# Mutating an antibody Fv against ribosomal protein bL19

The target was large ribosomal subunit protein bL19 from Thermosipho melanesiensis: MSMDNLIRIIEKDQVKEVPEFRPGDTVRVYVKFKEGNKERTQAFEGIVISLRGSGVGKTFTVRRIGANGIGVERIFPLYAPIIEKIEVVRRGKVRRAKLYYLRNIRGKVKIKERR

The starting antibody Fv was: VH: QVQLQQSGPRLVRPSQTLSLTCAISGDSVTSKYYTWSWIRQSPSRGLEWLGRTYYLSKWLNDYAVSVKSRITVNPDTSRNQFTLQLNSVTPEDTALYYCARSDLMFQRFDIWGQGTLVTVSS VL: QSALTQPASVSGSPGQSITISCTGTSSDIGRLDYVSWYQQHPDKAPKVLLYEVSKRPSGVSSRFSGSKSGNTASLTISGLQAEDQADYHCSSFTPSGVFVFGGGTKLTVL

In silico complex, binder last:
Amino acid sequence: MSMDNLIRIIEKDQVKEVPEFRPGDTVRVYVKFKEGNKERTQAFEGIVISLRGSGVGKTFTVRRIGANGIGVERIFPLYAPIIEKIEVVRRGKVRRAKLYYLRNIRGKVKIKERR
Amino acid sequence: QVQLQQSGPRLVRPSQTLSLTCAISGDSVTSKYYTWSWIRQSPSRGLEWLGRTYYLSKWLNDYAVSVKSRITVNPDTSRNQFTLQLNSVTPEDTALYYCARSDLMFQRFDIWGQGTLVTVSS
Amino acid sequence: QSALTQPASVSGSPGQSITISCTGTSSDIGRLDYVSWYQQHPDKAPKVLLYEVSKRPSGVSSRFSGSKSGNTASLTISGLQAEDQADYHCSSFTPSGVFVFGGGTKLTVL
Repeated sequence: MSMDNLIRIIEKDQVKEVPEFRPGDTVRVYVKFKEGNKERTQAFEGIVISLRGSGVGKTFTVRRIGANGIGVERIFPLYAPIIEKIEVVRRGKVRRAKLYYLRNIRGKVKIKERR
Repeated sequence: QVQLQQSGPRLVRPSQTLSLTCAISGDSVTSKYYTWSWIRQSPSRGLEWLGRTYYLSKWLNDYAVSVKSRITVNPDTSRNQFTLQLNSVTPEDTALYYCARSDLMFQRFDIWGQGTLVTVSS
Repeated sequence: QSALTQPASVSGSPGQSITISCTGTSSDIGRLDYVSWYQQHPDKAPKVLLYEVSKRPSGVSSRFSGSKSGNTASLTISGLQAEDQADYHCSSFTPSGVFVFGGGTKLTVL
């Protein structure tokens, strides 16, 4: 058993259910945070443009166009307990694992849907 | 009320290890919302983030490239503390050292310790 | 050298508005909304003033506002007061889990 497989097995017992998604998919990420003593939830919806790292420390980057028409990206730890849930809103068909070129596209991104 | 209280020596000789401790009250070092950082300040470099530790089912660390080969940040869950170890110090490591809490949601430093001035000289 | 560029000093008279800039790159300031601002009085620890570019924590005066355009974030202090005399630092967060700070700006109230 490789070290990566052993780490994955241990981390599986600690990790909540995460839907399968990949770069090009549109996801809605619900994140818990504290404001004073109160726990609140905020949603962030956009296109997954990369996944980075491995194991418990794995992160993913989501890009959306903000209200002012300017692109905004956020970085989420995939297995962080503050992520309440991730919804796959739309599955995208792409040929690349990293979609950094979307940063140069002005306006709405057109990615073909996949099943 | 969350507070961070620092402790450790104020004078360290060159080539030795700088060690500082940050005690947490009003929160847990294992909190799912927060990460625990060390930041230093000097006139020549201003504020400089050094590294952090945090818990996501296991302990993780992130370190600044400039100190990555010499730094360790460790939690102590039994004492609700975290520590800085910086090996092989030189006079360039003379600075005012802070511990600080950051949140995973906003990546801001919302709680700071009082600061510890550490001088590295013979 | 700091990763984010701030002016070394800024000055203004009571009642005026001043702006402090913080310039980075597209990978820290431009694309990400992790910009924070800290106020630091002499012999005191920094205190978070703004986060997420423009949001104020509870207890921070509405005289402090933040914005960004391109790769430059800005802190604006309106109605300048004597107690605003302090050092101001900007920060951001990168995808690799690294925080970066500006070099700091000393604000003098004349």

The antibody's light-chain loops lay along a target strand running through Val72, Glu73, Arg74 and Ile75, beside helical Arg103. Its heavy-chain loops covered a largely nonpolar surface including target Val31, Phe33, Val56, Ala80, Pro81 and Ile82. Residues are numbered sequentially along each chain, not by an antibody scheme.

All structures and binding effects described here were predicted by computation, not measured. Each step mutated the best design so far, called the reference.

## 1. Heavy-chain Leu56 and Lys58 to Arg; light-chain Tyr34 to Val

Heavy-chain Leu56 touched target Ala80, and Lys58 touched target Val56. Light-chain Tyr34 hydrogen-bonded to the backbone of target Ile75. The variant ranked far worse than the starting design. It could not be placed reliably on the target, so no contacts explain the result or single out a mutation.

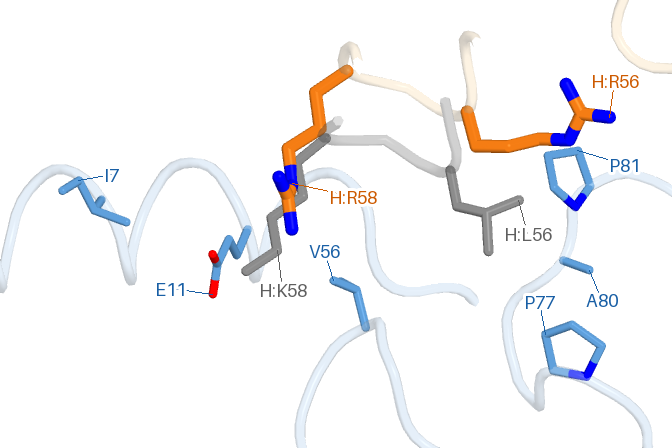
Heavy-chain Leu56 and Lys58 to Arg near target Val56 and Ala80, with old side chains gray, new ones orange and target residues blue. Only one of the repeated predictions is pictured each time, with dashes for its possible hydrogen bonds; the text goes by what most predictions agree on, which may be fewer bonds.

## 2. Light-chain Ile29 to Val, Asp33 to Glu and Tyr34 to Leu

Ile29 had no lasting target contact, Asp33 rested against target Val72, and Tyr34 bonded to the target Ile75 backbone. This combination ranked worse.

Glu33 formed a salt bridge with target Arg103 but approached the like-charged target Glu73. Leu34 touched target Ile75 without a hydroxyl to bond with it. The antibody shifted, and heavy-chain Met105 lost its backbone hydrogen bond to target Arg74. The lost bonds may have outweighed the gains.

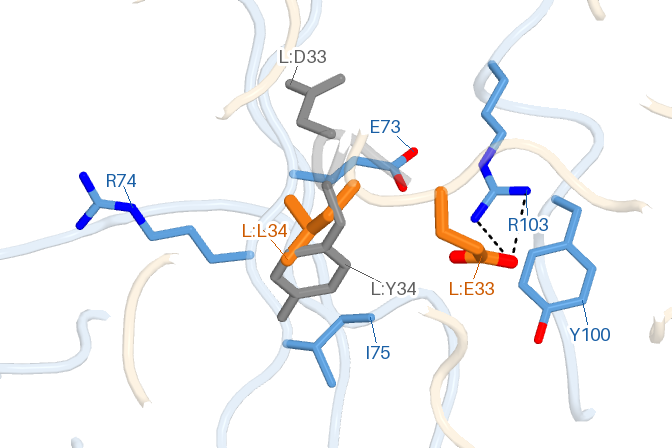
Light-chain Asp33 to Glu and Tyr34 to Leu near target Glu73, Ile75 and Arg103, with the old binder overlaid on the new pose.

## 3. Light-chain Tyr34 to Thr

Here Tyr34, the partner of the target Ile75 backbone, changed alone. The result was expected to be a weaker binder.

Thr34 only grazed target Arg74, and heavy-chain Met105 lost its hold on that residue. Threonine has a hydroxyl but probably lacked the reach to deliver it to the target backbone.

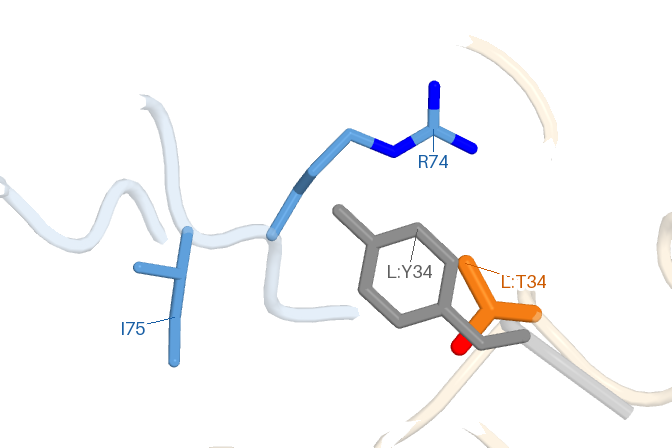
Light-chain Tyr34 to Thr beside target Arg74 and Ile75.

## 4. Light-chain Pro95 to Asp

Pro95 lay against target Ile75. The mutant ranked better and became the reference.

Asp95 gave up that contact and sat near target Glu73, another negative charge, so the contacts do not explain the gain. A freer loop backbone or longer-range attraction to target Arg103 might have contributed.

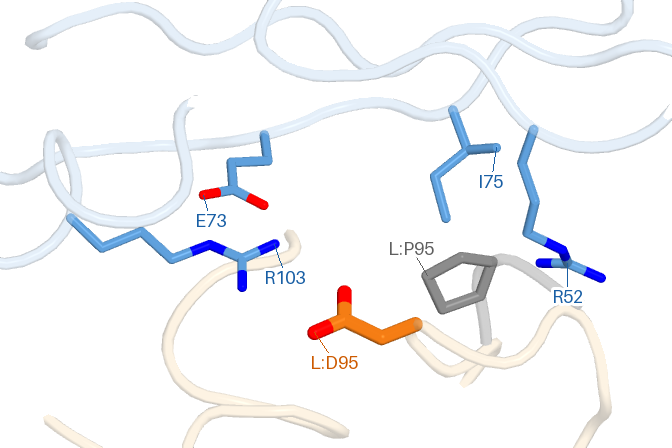
Light-chain Pro95 to Asp near target Glu73, Ile75 and Arg103.

## 5. Heavy-chain Lys32 to His, Leu56 to Glu and Lys58 to Trp

Heavy-chain Lys32 touched target Pro81 and Ile82, close to the target's own positive Lys32. Leu56 and Lys58 met target Ala80 and Val56, respectively. Together the mutations ranked worse.

His32 kept only target Pro81, Glu56 met target Val56, Ala80 and Pro81, and Trp58 added target Ile7 and Ile10. Light-chain contacts with target Val72 and Arg74 were lost. Placing a carboxylate on a nonpolar patch was one plausible cost.

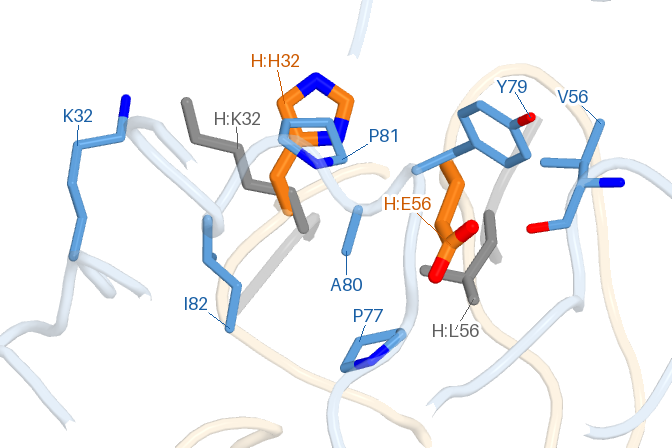
Heavy-chain Leu56 to Glu and Lys32 to His around target Ala80, Pro81 and Ile82.

## 6. Heavy-chain Leu56 to Val

Leu56 touched target Ala80. Shortening it left the ranking essentially unchanged, and leucine was retained.

Val56 nestled among target Val56, Tyr79, Ala80 and Pro81, while light-chain Asp33 left target Val72. The patch apparently accepted either branched hydrophobic residue.

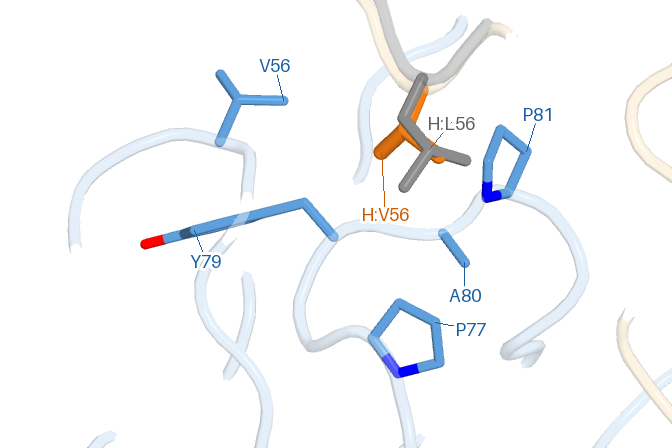
Heavy-chain Leu56 to Val among target Val56, Tyr79, Ala80 and Pro81.

## 7. Heavy-chain Lys32 to Arg, Leu56 to Ala and Leu60 to Gln

Lys32 contacted target Pro81 and Ile82, Leu56 met target Ala80, and Leu60 covered target Val56 and Gly57. A weaker binder was predicted.

Arg32 gained a salt bridge to target Glu84 and a hydrogen bond to the target Pro81 backbone, but Ala56 and Gln60 only skimmed the surface. Losing both leucines' hydrophobic packing may have cost more than the polar bonds returned.

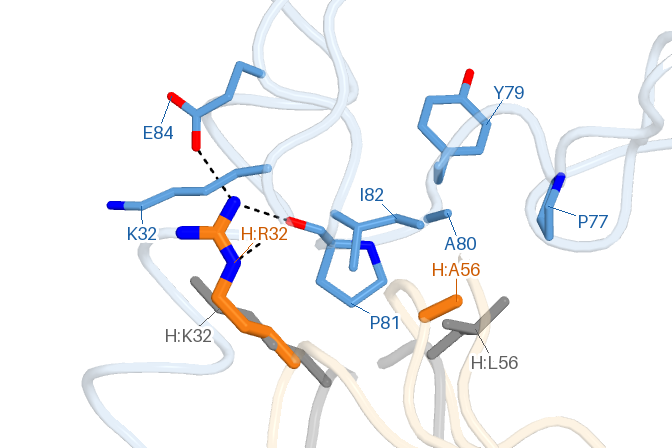
Heavy-chain Lys32 to Arg and Leu56 to Ala near target Ala80, Pro81 and Glu84.

## 8. Light-chain Asp95 to Glu

Asp95 sat near target Glu73. The longer acid ranked about the same, so aspartate stayed.

Glu95 formed a salt bridge with target Arg103 but remained near Glu73. Charge may have mattered more than length here.

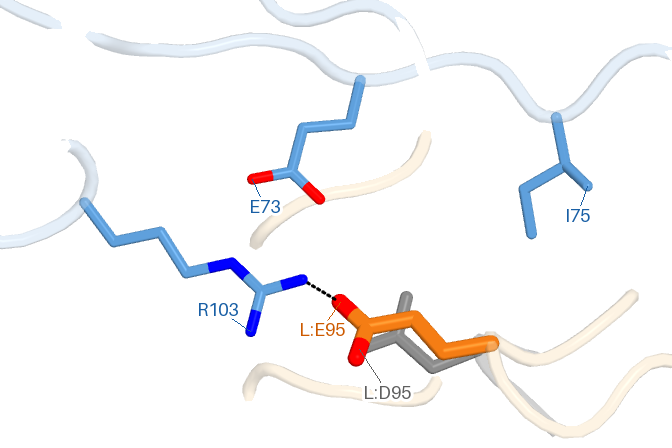
Light-chain Asp95 to Glu near target Glu73 and Arg103.

## 9. Light-chain Arg31 to Tyr, Glu52 to Asp and Asp95 to Tyr

Arg31 held target Glu73 through a backbone-to-backbone hydrogen bond and a salt bridge, but pressed against positive target Arg103. Glu52 paired with target Arg74, and Asp95 lay near target Glu73. The variant ranked better, and all three mutations entered the reference.

Tyr31 kept the backbone bond and lay against target Arg103 without charge repulsion. Asp52 preserved its salt bridge. Tyr95 contacted target Thr61 and Ile75 and hydrogen-bonded with target Arg52, Glu73 and Arg103. Relief of repulsion was a plausible cause, although this step alone could not assign credit.

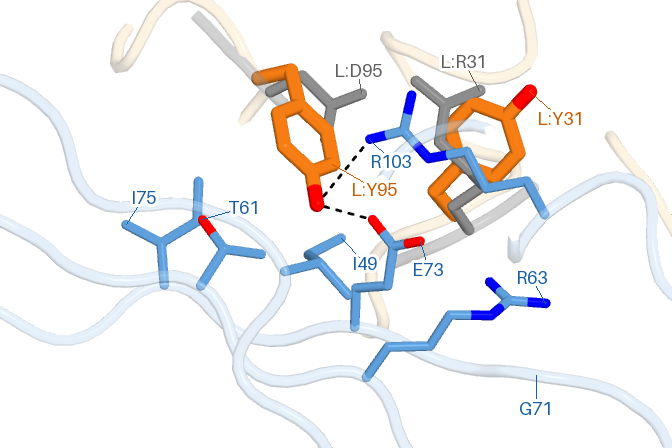
Light-chain Asp95 to Tyr and Arg31 to Tyr around target Glu73, Ile75 and Arg103.

## 10. Heavy-chain Tyr34 to Trp; light-chain Tyr31 to Arg and Asp33 to Tyr

Heavy-chain Tyr34 brushed target Lys34. Light-chain Tyr31 engaged target Glu73 and Arg103, and Asp33 touched target Val72. This design ranked worse than the new reference.

Trp34 settled against target Lys34. The backbone bond to target Glu73 moved from light-chain position 31 to Tyr33, and Arg31 again faced target Arg103. Renewed repulsion may have hurt, as may the loss of the backbone bond between heavy-chain Met105 and target Arg74.

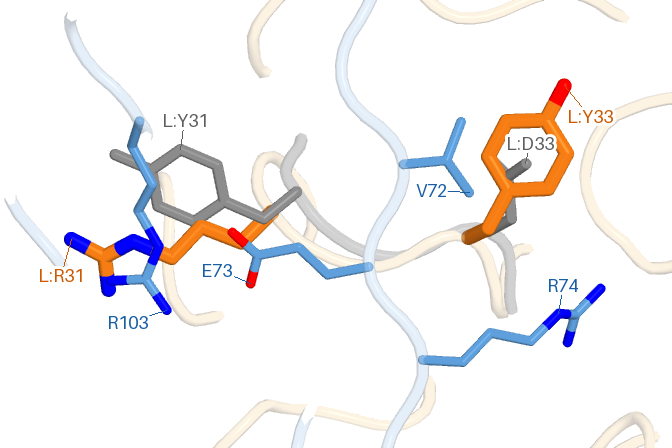
Light-chain Tyr31 to Arg and Asp33 to Tyr beside target Val72, Glu73 and Arg103.

## 11. Heavy-chain Ser57 to Arg

Ser57 touched target Gln14. The ranking hardly moved, and the mutation was not kept.

Arg57 made a salt bridge to target Glu11, hydrogen-bonded to Gln14, and reached target Val56 and Pro81. The cost of ordering and desolvating a long, charged side chain may have cancelled these gains.

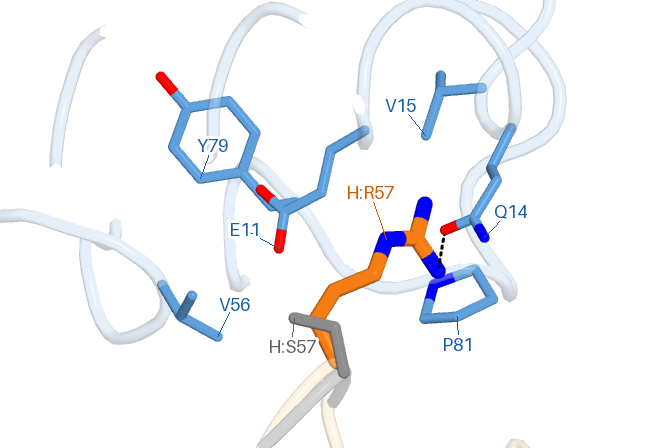
Heavy-chain Ser57 to Arg near target Glu11 and Gln14.

## 12. Light-chain Tyr31 to Trp

Tyr31 bonded to the target Glu73 backbone and leaned on target Arg103. The mutant was expected to bind about equally well, and tyrosine remained.

Trp31 preserved both interactions and added contact with Glu73. Either neutral aromatic side chain seemed to suit the neighboring arginine.

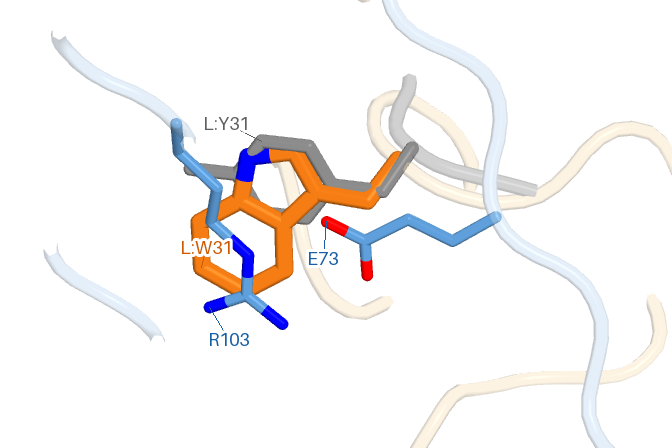
Light-chain Tyr31 to Trp beside target Glu73 and Arg103.

## 13. Heavy-chain Lys32 to Val

Heavy-chain Lys32 lay over target Pro81 and Ile82, near target Lys32. Valine ranked roughly level with it and was not adopted.

The repulsion disappeared and the Pro81 contact survived, but neither Val32 nor heavy-chain Leu104 now touched target Ile82. These effects may have offset one another.

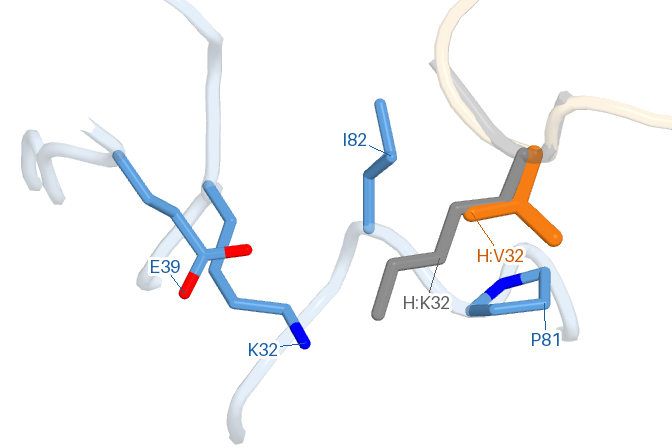
Heavy-chain Lys32 to Val near target Lys32, Pro81 and Ile82.

## 14. Light-chain Tyr95 to Asp

Tyr95 touched target Thr61 and Ile75 and bonded with target Arg52, Glu73 and Arg103. Restoring aspartate gave a design expected to be a stronger binder, which became the reference.

Asp95 kept the backbone hydrogen bond with target Arg52 and formed a salt bridge to Arg103. That pairing apparently outweighed both the lost ring contacts and the nearby Glu73 charge. The gain in step 9 therefore probably came despite Tyr95.

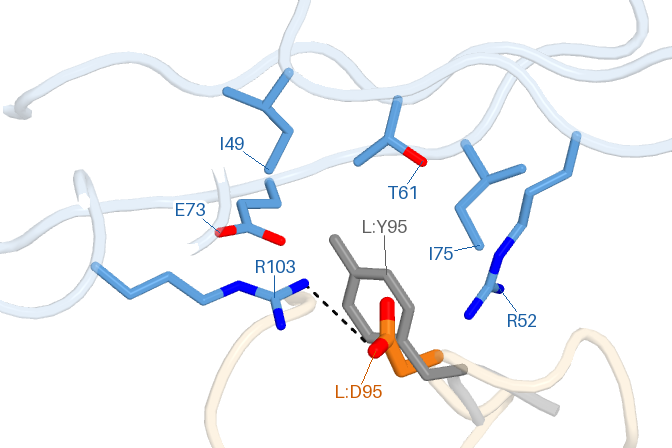
Light-chain Tyr95 to Asp among target Arg52, Glu73 and Arg103.

## 15. Light-chain Asp52 to Glu

Asp52 formed a salt bridge with target Arg74. The reversal made no clear difference to the ranking, so the reference stood.

Glu52 made the same bridge, suggesting that either acid served. This variant differed from the step 4 design only by light-chain Tyr31, which points to that residue as the useful part of step 9.

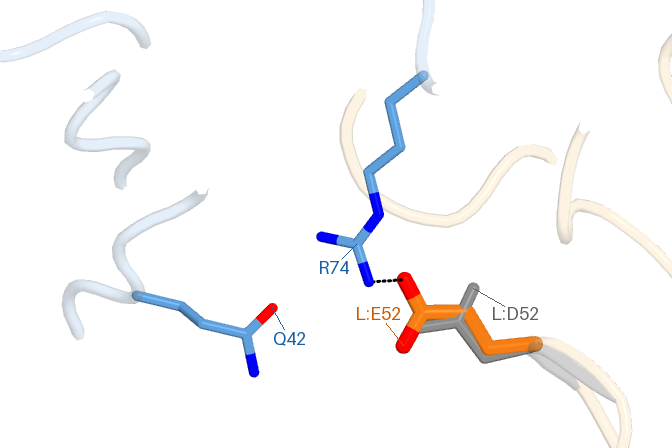
Light-chain Asp52 to Glu near target Gln42 and Arg74.

## 16. Heavy-chain Leu56 to Val; light-chain Tyr34 to Glu and Asp52 to Trp

Heavy-chain Leu56 touched target Ala80. Light-chain Tyr34 bonded to the target Ile75 backbone and rested on target Arg74, the salt-bridge partner of Asp52. The combination ranked worse.

Glu34 took over the bridge but lost the backbone bond, while Trp52 lay against target Gln42 and Arg74. Heavy-chain Val56 met target Gln14, Val56 and Tyr79. Because that valine had been neutral alone, the light-chain mutations were the likelier cause.

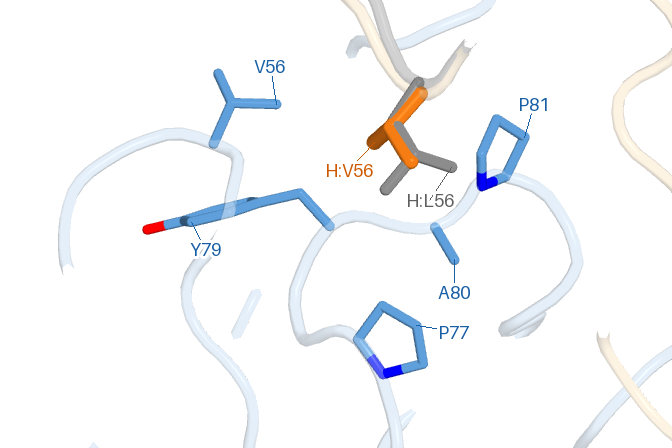
Heavy-chain Leu56 to Val near target Val56, Tyr79 and Ala80.

## The final design and what the target favored

The best design came from step 14 and ranked far better than the start. It carried light-chain Arg31 to Tyr, Glu52 to Asp and Pro95 to Asp, and its interface was predicted with confidence.

Its sequence was: VH: QVQLQQSGPRLVRPSQTLSLTCAISGDSVTSKYYTWSWIRQSPSRGLEWLGRTYYLSKWLNDYAVSVKSRITVNPDTSRNQFTLQLNSVTPEDTALYYCARSDLMFQRFDIWGQGTLVTVSS VL: QSALTQPASVSGSPGQSITISCTGTSSDIGYLDYVSWYQQHPDKAPKVLLYDVSKRPSGVSSRFSGSKSGNTASLTISGLQAEDQADYHCSSFTDSGVFVFGGGTKLTVL

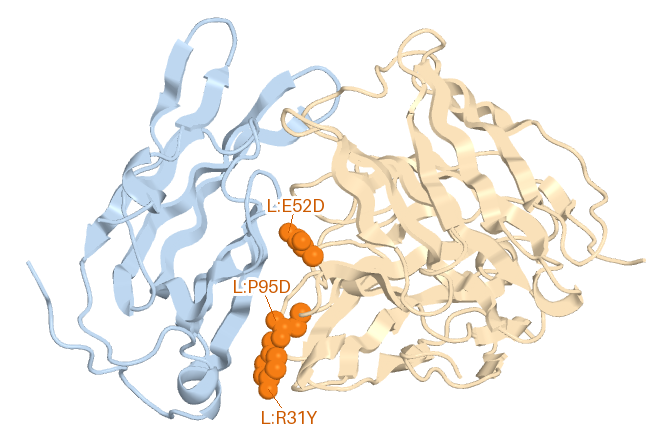
The final complex, with the target pale blue, the antibody pale orange and the mutated side chains as orange spheres.

The predictions favored a light chain matched to the target's Val72 to Ile75 strand and nearby Arg103. This meant a neutral aromatic at position 31, an acid at 95 near Arg103, and either acid at 52 for target Arg74. They also favored keeping light-chain Tyr34 bonded to the target backbone. Every variant lacking it ranked worse, although only threonine was tested alone.

On the heavy chain, Tyr33, Leu104, Met105 and Phe106 covered the surface around target Phe33 and Ile82, but were never varied. Leucine or valine suited heavy-chain position 56, while single mutations at 32 and 57 brought no clear benefit.

The predictions argued against a positive residue facing target Arg103 and, less certainly, against replacing heavy-chain Leu56 and Leu60 with tiny or polar residues. Extra contacts alone were a poor guide to a better-ranked design.